How does a small helical protein grip a surface that is both oily and polar? This site, on a peptidoglycan domain protein from Actinomycetes, mixes aromatic rings with charged side chains and loop backbone. Burying rings is favorable, but polar groups that lose their water need new partners. Every structure and outcome here is computed, with no laboratory measurement.

Target: MANEHSGISRRKVLYTAAIGVPAVGALGLGANFAAASVAQPTLEADGWWGQQTTVQLQKFIFTLYAQELGKPTYGYEEGIIKFQPAIRKKENPGLGSGWDWAADDGTQGYDFTIYYLQRWLGVETDGLIGPNTIKALQTHYSITADGRLDGPSDTIKALQNELNQHVS

Starting minibinder: QTIEEQFREVEREFHRAMYRFMDRGRIPGSPDAKEARRLLSRLEELAEESGSPRLKKIAAGNRNIVNFILD

Predicted complex (target, then binder):
């Protein structure tokens, strides 16, 4: 089920899957690859979602949507994911530095990086990391979708490998 | 309550207003858009009052996201 579209076609969503991790049949054409060389990896694909992974995700996701909208990227690369419920830390040992854990005393917030990740994955865009978003990320990489990010996580390694194809 | 604590609470409310704007159809000039702009101005005021380079950078980042999403 797709979330509200930002005027993009289904094919643009499939394009993002083709670039760092071999997309399962979606755009075998992902070969506008005159990509003369794969750049030296910016991230170690170690399966731990720390601050550097977030920086690269922010570069990718906001550049992608800025290009789609015809706007300059706004440079949101803090490496911080804000206002997330602390229970998600316990549930997901693979989440490391750069996660800002709010108390569960009714002070939830929303994070724009998670919002746009959710839009990219085609799920509900509540700006909060959670099992449904994690299952969607796992499904995107053809990994068993148990809704948890282990420490280390094969899902996080796959994300890191994909980001290395985009932002280095 | 310190300036930094006030800033964090206002930033949380700013993010919530932006979420509502995006979830409710991104209607220009809506109450959520107006609230988000008002809260952003409050963040900028608190950042200046604090003198903190870190808070100023956060407020600038939030200004950029308003320009990106609301405009």
């Amino acid at each position: 089920m797709a979330n509200e579209h930002s005027g993009i076609s289904r094919r643009k969503v499939l394009y993002t899957a083709a670039i760092g991790v071999p997309a399962v049949g979606a755009l075998g054409l992902g070969a506008n690859f005159a990509a003369a060389s794969v750049a030296q990896p910016t991230l170690e694909a170690d399966g731990w979602w720390g601050q550097q992974t977030t920086v690269q995700l922010q570069k990718f996701i906001f550049t992608l949507y800025a290009q789609e909208l015809g706007k300059p990227t706004y440079g949101y690369e803090e490496g911080i994911i804000k206002f997330q419920p602390a229970i998600r830390k316990k549930e997901n040992p693979g989440l490391g530095s750069g996660w800002d854990w709010a108390a569960d005393d009714g002070t939830q917030g929303y994070d724009f990086t998670i919002y746009y990740l959710q839009r990219w994955l085609g799920v509900e865009t509540d700006g909060l990391i959670g099992p449904n978003t994690i299952k969607a990320l796992q499904t995107h990489y053809s990994i068993t979708a148990d809704g948890r990010l282990d420490g280390p996580s094969d899902t996080i390694k796959a994300l890191q490998n994909e980001l290395n194809q985009h932002v280095s | 309550q310190t300036i930094e604590e006030q800033f964090r609470e206002v930033e949380r409310e700013f993010h919530r207003a932006m979420y509502r704007f995006m979830d409710r159809g991104r209607i220009p000039g809506s109450p959520d858009a107006k609230e988000a702009r008002r809260l952003l101005s409050r963040l900028e005021e608190l950042a200046e009052e604090s003198g903190s380079p870190r808070l100023k950078k956060i407020a600038a980042g939030n200004r950029n996201i308003v320009n990106f999403i609301l405009d």

The binder meets the target mainly through helices 1 and 3. All mutations are in the binder, and each mutant is made from and compared with the running best, initially the starting design.

How does Glu11 to Ile with Arg16 to Gly look for binding? In helix 1, Glu11 forms a salt bridge with target Lys82 and touches target Phe83, while Arg16 hydrogen-bonds to the target's Gln108 backbone.

Prediction: Poor; binding deteriorates sharply. No reliable pose emerges. Neither new side chain can hydrogen-bond, and glycine may also loosen the helix.

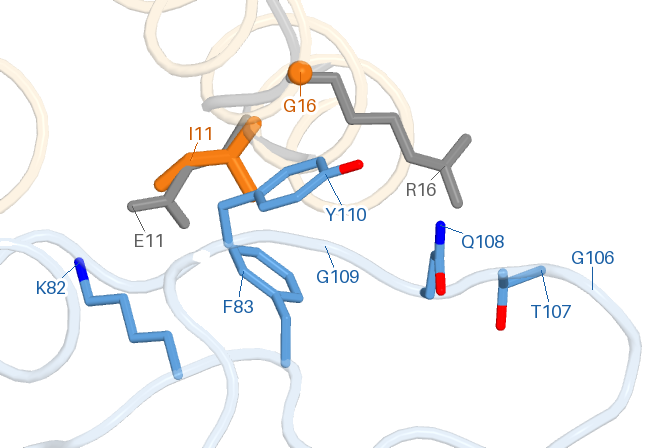
Glu11 to Ile and Arg16 to Gly overlaid near target Lys82 and Gln108, with old side chains gray, new ones orange and target residues blue. Each close-up shows one of several predicted models, with close polar atoms joined by dashes; some don't hold up in repeat predictions, and the text doesn't count them.

Is Arg12 to Ala with Asp71 to Asn worth synthesizing for tighter binding? Arg12 lies against target Phe83 and Thr107, hydrogen-bonding to the latter's backbone. Asp71, at the binder's tail, grazes target Lys71.

Prediction: No, it probably binds worse. Its placement is uncertain. Alanine may be too small to cover the Phe83 ring, though the tail's lost charge could contribute.

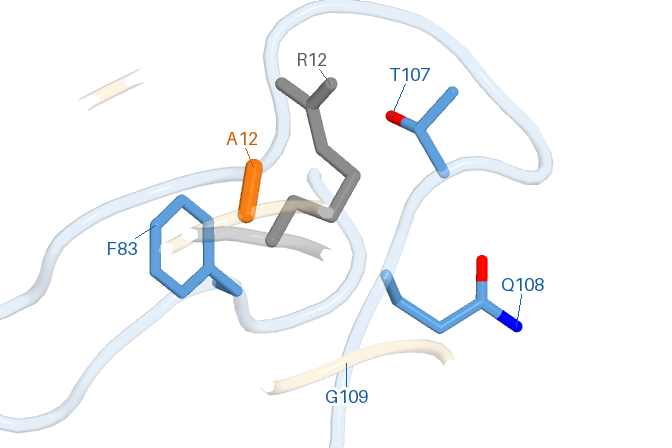
Arg12 to Ala beside target Phe83 and Thr107.

What is the verdict on Arg8 to Pro, Glu11 to Ala, Asn64 to Gln and Asn67 to His? Arg8 pairs with target Asp100 and, like Glu11, leans on target Phe83. In helix 3, Asn64 meets target Tyr74 and Asn67 brushes target Lys71.

Prediction: A major hindrance. The complex is poorly defined. Both salt bridges become impossible, and proline probably distorts helix 1.

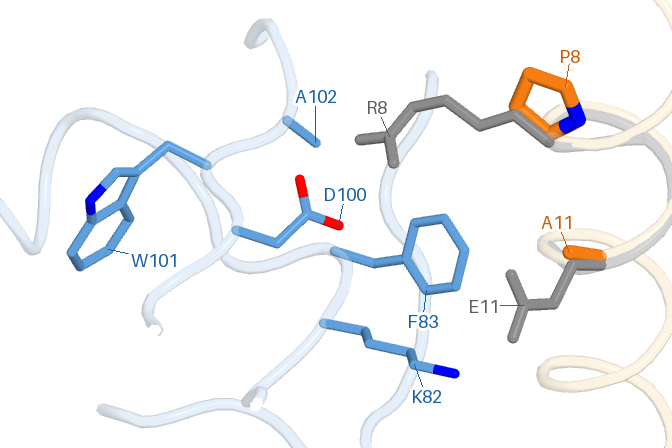
Arg8 to Pro and Glu11 to Ala overlaid near target Lys82, Phe83 and Asp100.

How do Glu11 to Tyr and His15 to Leu affect recognition? Both old residues touch target Lys82 and Phe83. His15 also contacts target Tyr110 and Phe112, and hydrogen-bonds to the Tyr110 backbone.

Prediction: Recognition suffers. No dependable arrangement appears. Leucine can cover rings but cannot satisfy a backbone polar group, which may matter here.

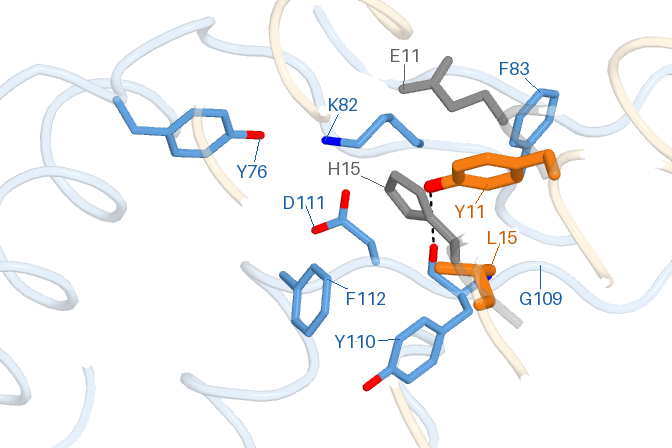
Glu11 to Tyr and His15 to Leu near target Lys82, Phe83 and Tyr110.

Do Arg8 to Leu, Glu11 to Val, Gly61 to Trp and Asn64 to Trp leave binding unchanged? The first two positions hold salt bridges, Gly61 skims target Tyr76, and Asn64 rests against target Tyr74.

Prediction: No, binding drops steeply. The model cannot place this mutant convincingly. Lost charge pairing and crowding by the tryptophans are both plausible causes.

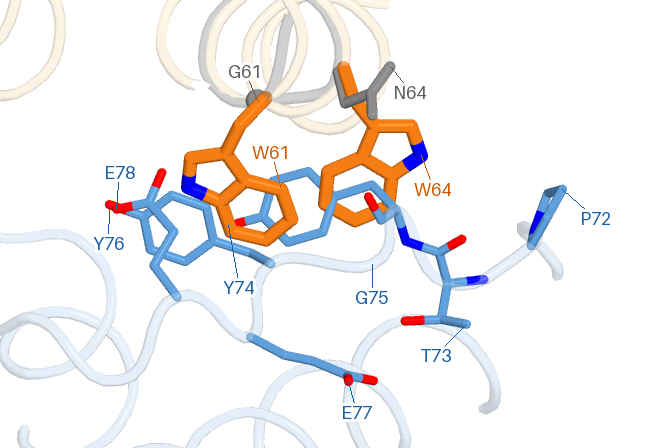
Gly61 to Trp and Asn64 to Trp overlaid near target Tyr74 and Tyr76.

How does Arg16 to Trp with Arg26 to Leu look? Arg16 hydrogen-bonds to the target's Gln108 backbone, and Arg26, in a loop, sits near the like charge of target Arg119.

Prediction: Unremarkable, with binding about unchanged. Trp16 keeps the hydrogen bond and lies against target Gly109 and Tyr110, Leu26 makes no lasting contact, and Glu11 nestles against target Lys82. Tryptophan's ring NH apparently substitutes for arginine as a donor. The starting design remains the running best.

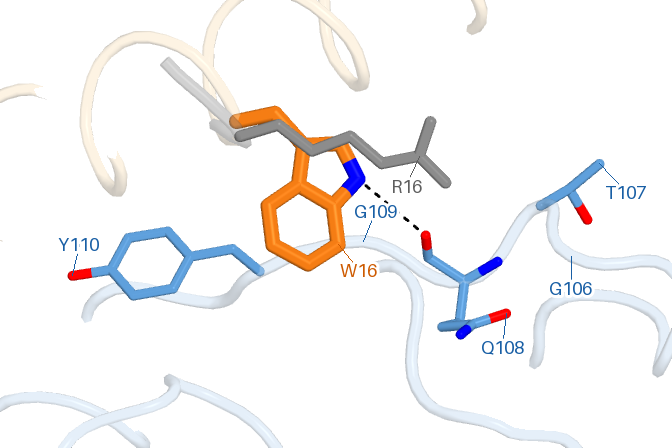
Arg16 to Trp beside target Gln108, Gly109 and Tyr110.

Is Arg8 to Ala with Ile65 to Leu worth making? Arg8 engages target Phe83 and Asp100, while Ile65, in helix 3, touches target Tyr74 and Phe112.

Prediction: No, it probably binds far worse. Its position is unresolved. Leucine only reshapes an oily side chain, so losing arginine's reach and charge is the likelier cause.

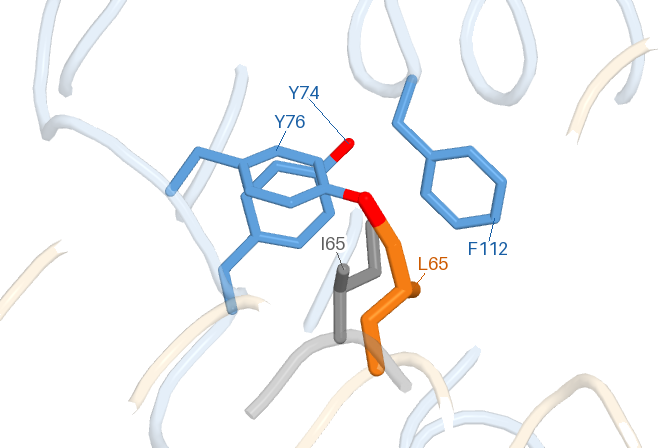
Ile65 to Leu among target Tyr74, Tyr76 and Phe112.

Are Arg8 to Tyr, His15 to Asn, Lys56 to Leu and Ile65 to Leu a help, a hindrance or neither? Arg8 pairs with target Asp100, His15 and Ile65 share target Phe112, and Lys56, in helix 3, has no regular partner.

Prediction: A severe hindrance. No trustworthy complex forms. Tyrosine cannot replace the salt bridge, and asparagine offers less surface than histidine; either could be responsible.

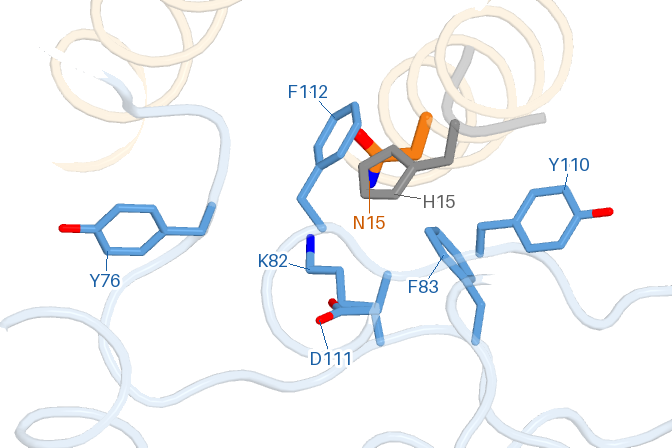
His15 to Asn near target Lys82, Phe83, Tyr110 and Phe112.

What do Arg8 to Gln and Tyr19 to Phe do to recognition? Arg8 reaches target Phe83 and Asp100, and Tyr19, further along helix 1, lies against target Tyr110 and Asp126.

Prediction: Recognition suffers badly. The pose is doubtful. Glutamine lacks the charge, and phenylalanine lacks a hydroxyl that may suit its polar surroundings.

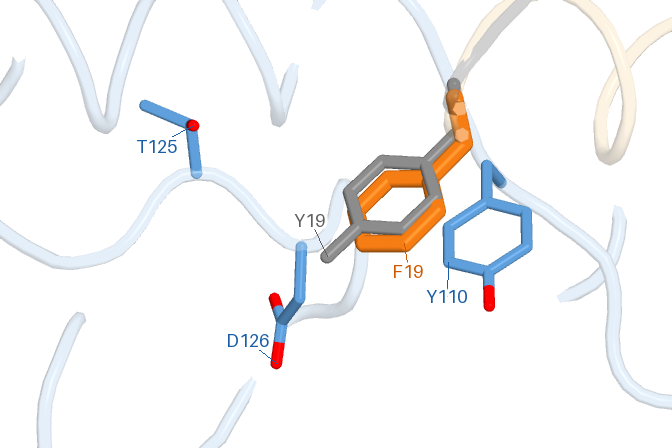
Tyr19 to Phe overlaid near target Tyr110, Thr125 and Asp126.

Do Arg12 to Val, Met22 to Ile, Ile58 to Lys and Ile65 to Leu leave binding unchanged? Arg12 contacts target Phe83 and Thr107, and Met22, in helix 1, target Phe112 and Tyr115. In helix 3, Ile58 grazes target Glu78 and Lys82, and Ile65 meets target Tyr74 and Phe112.

Prediction: No, binding goes up greatly, and this becomes the running best. Val12 keeps target Phe83, Ile22 keeps both its rings, and Leu65 fits among target Phe62, Tyr76 and Phe112. Lys58 forms a salt bridge with target Glu78, although it also nears target Lys82, to which His15 now hydrogen-bonds. Better ring packing and the new charge pair plausibly help, but no mutation is isolated.

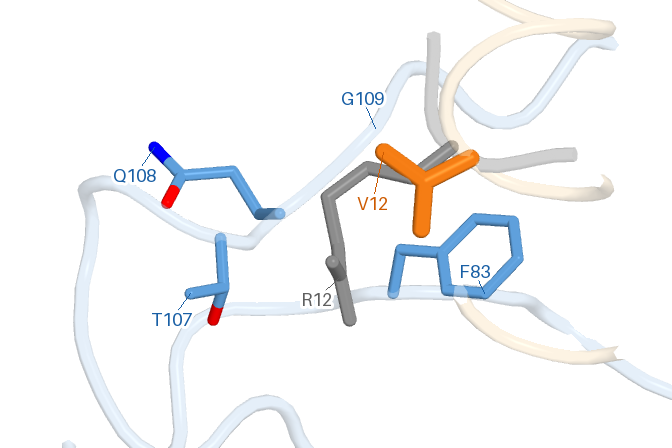
Arg12 to Val beside target Phe83 and Thr107.

How do Arg8 to Lys, Arg16 to Asn, Arg26 to Tyr and Asp71 to Glu look? Arg8 holds target Phe83 and Asp100. Arg16 now hydrogen-bonds to the target's Gly106 and Gln108 backbones and touches its Tyr110. Arg26 neighbors target Arg119, and Asp71 brushes target Lys71 and Tyr74.

Prediction: Poor; binding deteriorates greatly. Lys8 only grazes target Asp100, and Asn16 retains just the Gln108 bond. Tyr26 skims target Tyr115, and Glu71 skims target Lys71. Arginine's flat, multi-donor tip seems to offer more than charge.

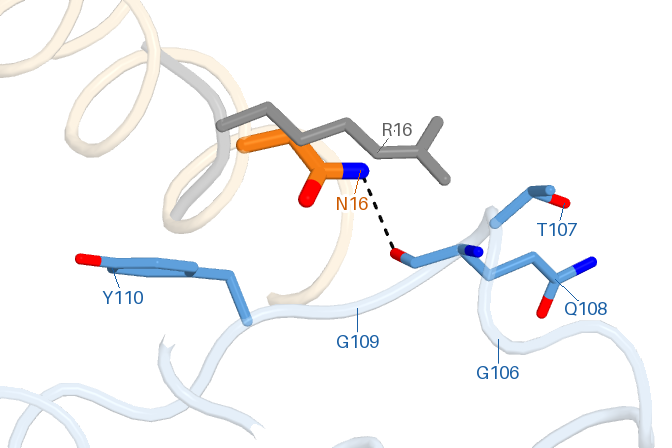
Arg16 to Asn beside target Gly106, Gln108 and Tyr110.

Is a mutant with Glu11 to Arg, Arg16 to Leu, Leu65 to Arg and Phe68 to Tyr worth synthesizing? Glu11 pairs with target Lys82, Arg16 bonds to target backbone, and Leu65 sits among rings. Phe68, in helix 3, contacts target Phe62, Tyr65, Ala66, Lys71, Tyr74 and Tyr116.

Prediction: No, it probably binds much worse. No credible pose results. Arg11 would face a like charge, and Arg65 would push a charge into an oily pocket.

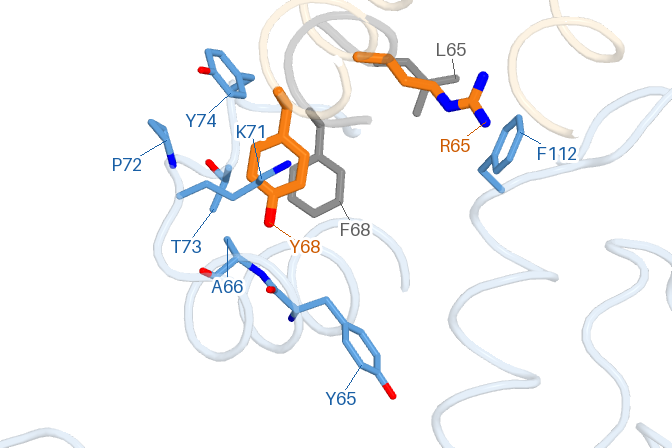
Leu65 to Arg and Phe68 to Tyr overlaid near target Tyr65, Tyr74 and Phe112.

What is the verdict on Val12 to Thr, Arg16 to Asp, Lys58 to Tyr and Asp71 to Tyr? Val12 covers target Phe83, Arg16 bonds to target backbone, Lys58 pairs with target Glu78, and Asp71 lightly touches target Lys71 and Tyr74.

Prediction: A large hindrance. The binder shifts. Tyr58 contacts target Glu77, Ile80, Lys82 and Phe83 and hydrogen-bonds to target Asp100, while Arg8 loses its salt bridge there. Thr12 merely skims the target, and Asp16 and Tyr71 have no lasting partners. The new contacts apparently cannot repay those displaced.

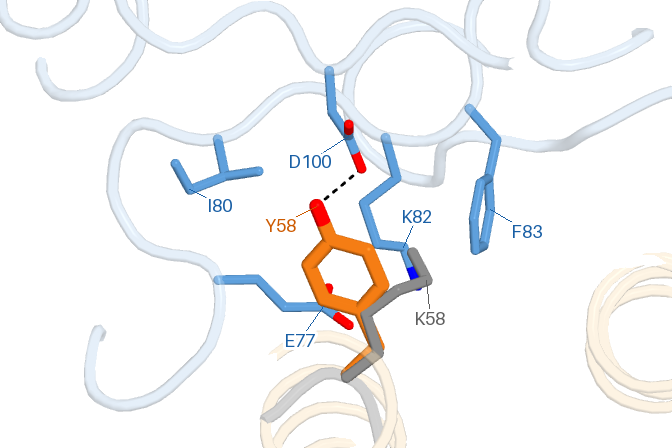
Lys58 to Tyr near target Lys82, Phe83 and Asp100, with the old binder overlaid on the new pose.

How do Val12 to Phe, Arg16 to Glu, Leu65 to Phe and Phe68 to Leu affect recognition? Val12 touches target Phe83, Arg16 bonds to target backbone, and Leu65 and Phe68 adjoin target Phe62 and neighboring rings.

Prediction: Recognition suffers greatly. The binder's location is unclear. Glutamate cannot donate arginine's hydrogen bonds, and the other mutations may overfill two spaces while underfilling a third.

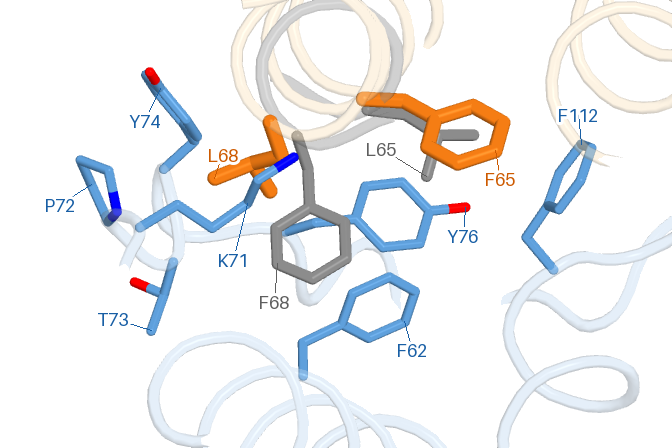
Leu65 to Phe and Phe68 to Leu overlaid near target Phe62, Tyr74 and Phe112.

Do Arg8 to Tyr and Asp23 to Lys leave binding unchanged? Arg8 engages target Phe83 and Asp100, whereas Asp23, in helix 1, has no consistent target contact.

Prediction: No, binding falls sharply. The model settles on no firm arrangement. The lost salt bridge is the likelier cause.

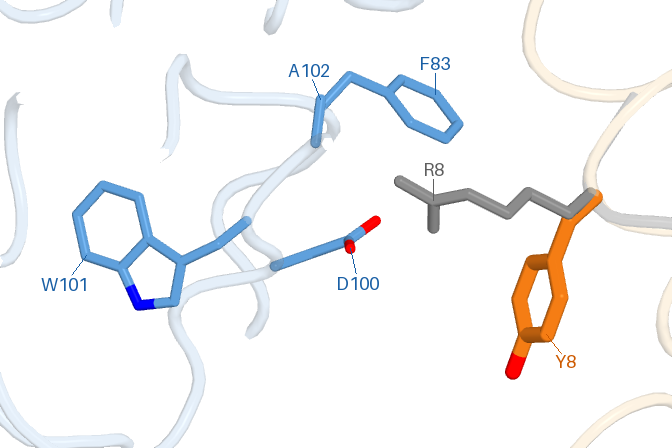
Arg8 to Tyr overlaid near target Phe83 and Asp100.

How does Phe14 to Leu with Asp23 to Lys look? Both are in helix 1, and neither consistently touches the target in the running best.

Prediction: Promising; binding improves, making this the running best. Lys23 hydrogen-bonds to both the side chain and backbone of target Thr125. Leu14 stays off the target, while Asp71 settles against target Lys71 and Lys58 no longer crowds target Lys82. Lysine's reach probably helps, though Leu14 may act indirectly. This also points to Tyr8 as the previous mutant's problem.

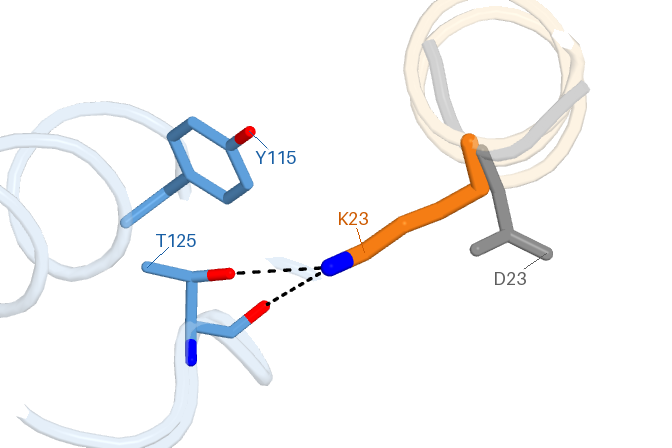
Asp23 to Lys near target Tyr115 and Thr125.

Is a mutant with Arg8 to Lys, Val12 to Leu, Ile22 to Ala and Leu65 to Tyr worth making? Arg8 pairs with target Asp100 and shares target Phe83 with Val12. Ile22 and Leu65 both touch target Phe112.

Prediction: No, it probably binds far worse. The pose moves, leaving Lys8 and Ala22 without regular partners, though Leu12 keeps target Phe83. Tyr65 hydrogen-bonds to target Tyr110 and touches target Phe112, but His15 and Tyr19 each lose a hydrogen bond. The larger ring may be dislodging a more weakly anchored helix 1.

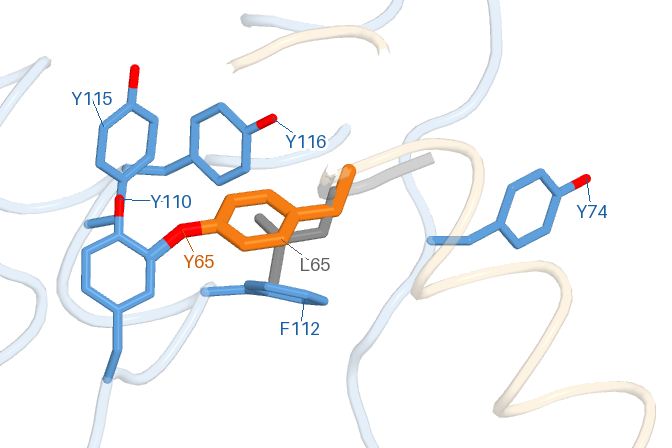
Leu65 to Tyr near target Tyr110 and Phe112, with the old binder overlaid on the new pose.

Are Glu11 to Gln and Arg26 to Leu a help, a hindrance or neither? Glu11 pairs with target Lys82, touches target Phe83 and sits near the like charge of target Glu78. Arg26 grazes target Tyr116.

Prediction: Neither, really, so the running best stays. Gln11 keeps target Phe83, Leu26 has no stable contact, and His15 and Asn62 each lose a hydrogen bond. The salt bridge seems dispensable, perhaps because repulsion from Glu78 disappears with it.

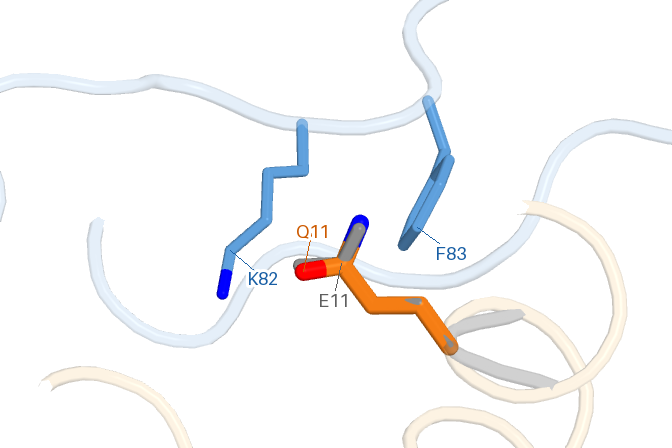
Glu11 to Gln beside target Lys82 and Phe83.

What do Arg16 to Ile and Tyr19 to Asn do to recognition? Arg16 bonds to the target's Gly106 and Gln108 backbones. Tyr19 contacts target Tyr110, Phe112, Tyr115 and Asp126 and hydrogen-bonds to the target's Thr125 backbone.

Prediction: Recognition suffers heavily. No convincing complex appears. Isoleucine offers no side-chain donor, and asparagine is probably too short to replace the ring.

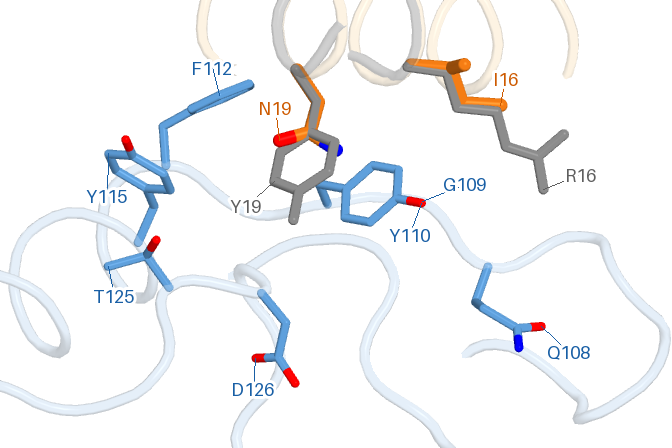
Arg16 to Ile and Tyr19 to Asn overlaid near target Gln108, Tyr110 and Thr125.

The best design overall carries Arg12 to Val, Phe14 to Leu, Met22 to Ile, Asp23 to Lys, Ile58 to Lys and Ile65 to Leu. It is predicted to bind far better than the start, with a confidently modelled interface.

Final minibinder: QTIEEQFREVEVELHRAMYRFIKRGRIPGSPDAKEARRLLSRLEELAEESGSPRLKKKAAGNRNLVNFILD

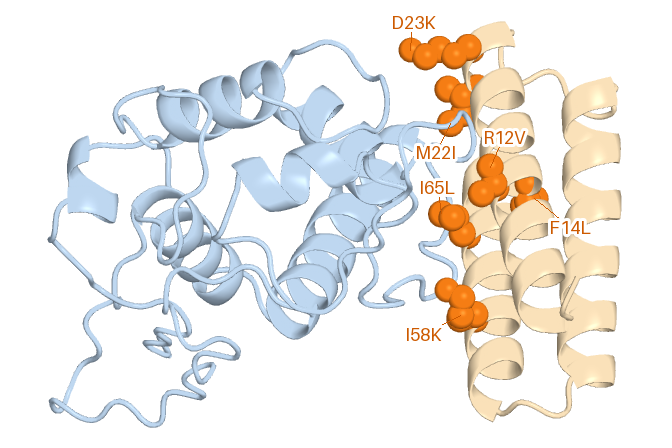
The final complex, with the target pale blue, the binder pale orange and side chains that differ from the start as orange spheres.

What does this target want from a binder? The predictions favor oily and aromatic side chains against its rings: binder Val12 on target Phe83, Met18, Tyr19 and Ile22 around target Phe112, and Leu65, Phe68 and Ile69 in the adjoining aromatic patch.

They also favor well-placed polar partners. Binder Arg8 spans target Phe83 and Asp100, and every mutant replacing it fares far worse, even with lysine, though always alongside other mutations. His15 combines ring contact with hydrogen bonding. Position 16 appears to need a large donor, arginine or tryptophan, for the target's loop backbone. Lysines at 23 and 58 come with the predicted gains, position 11 accepts glutamate or glutamine, and position 26 tolerates leucine.

The predictions argue against helix breakers in helix 1, acids at 16, shrinking the side chains at 19, 22 or 68, and a charge or large ring at 65. Because mutations come in groups, these remain inferences about individual positions.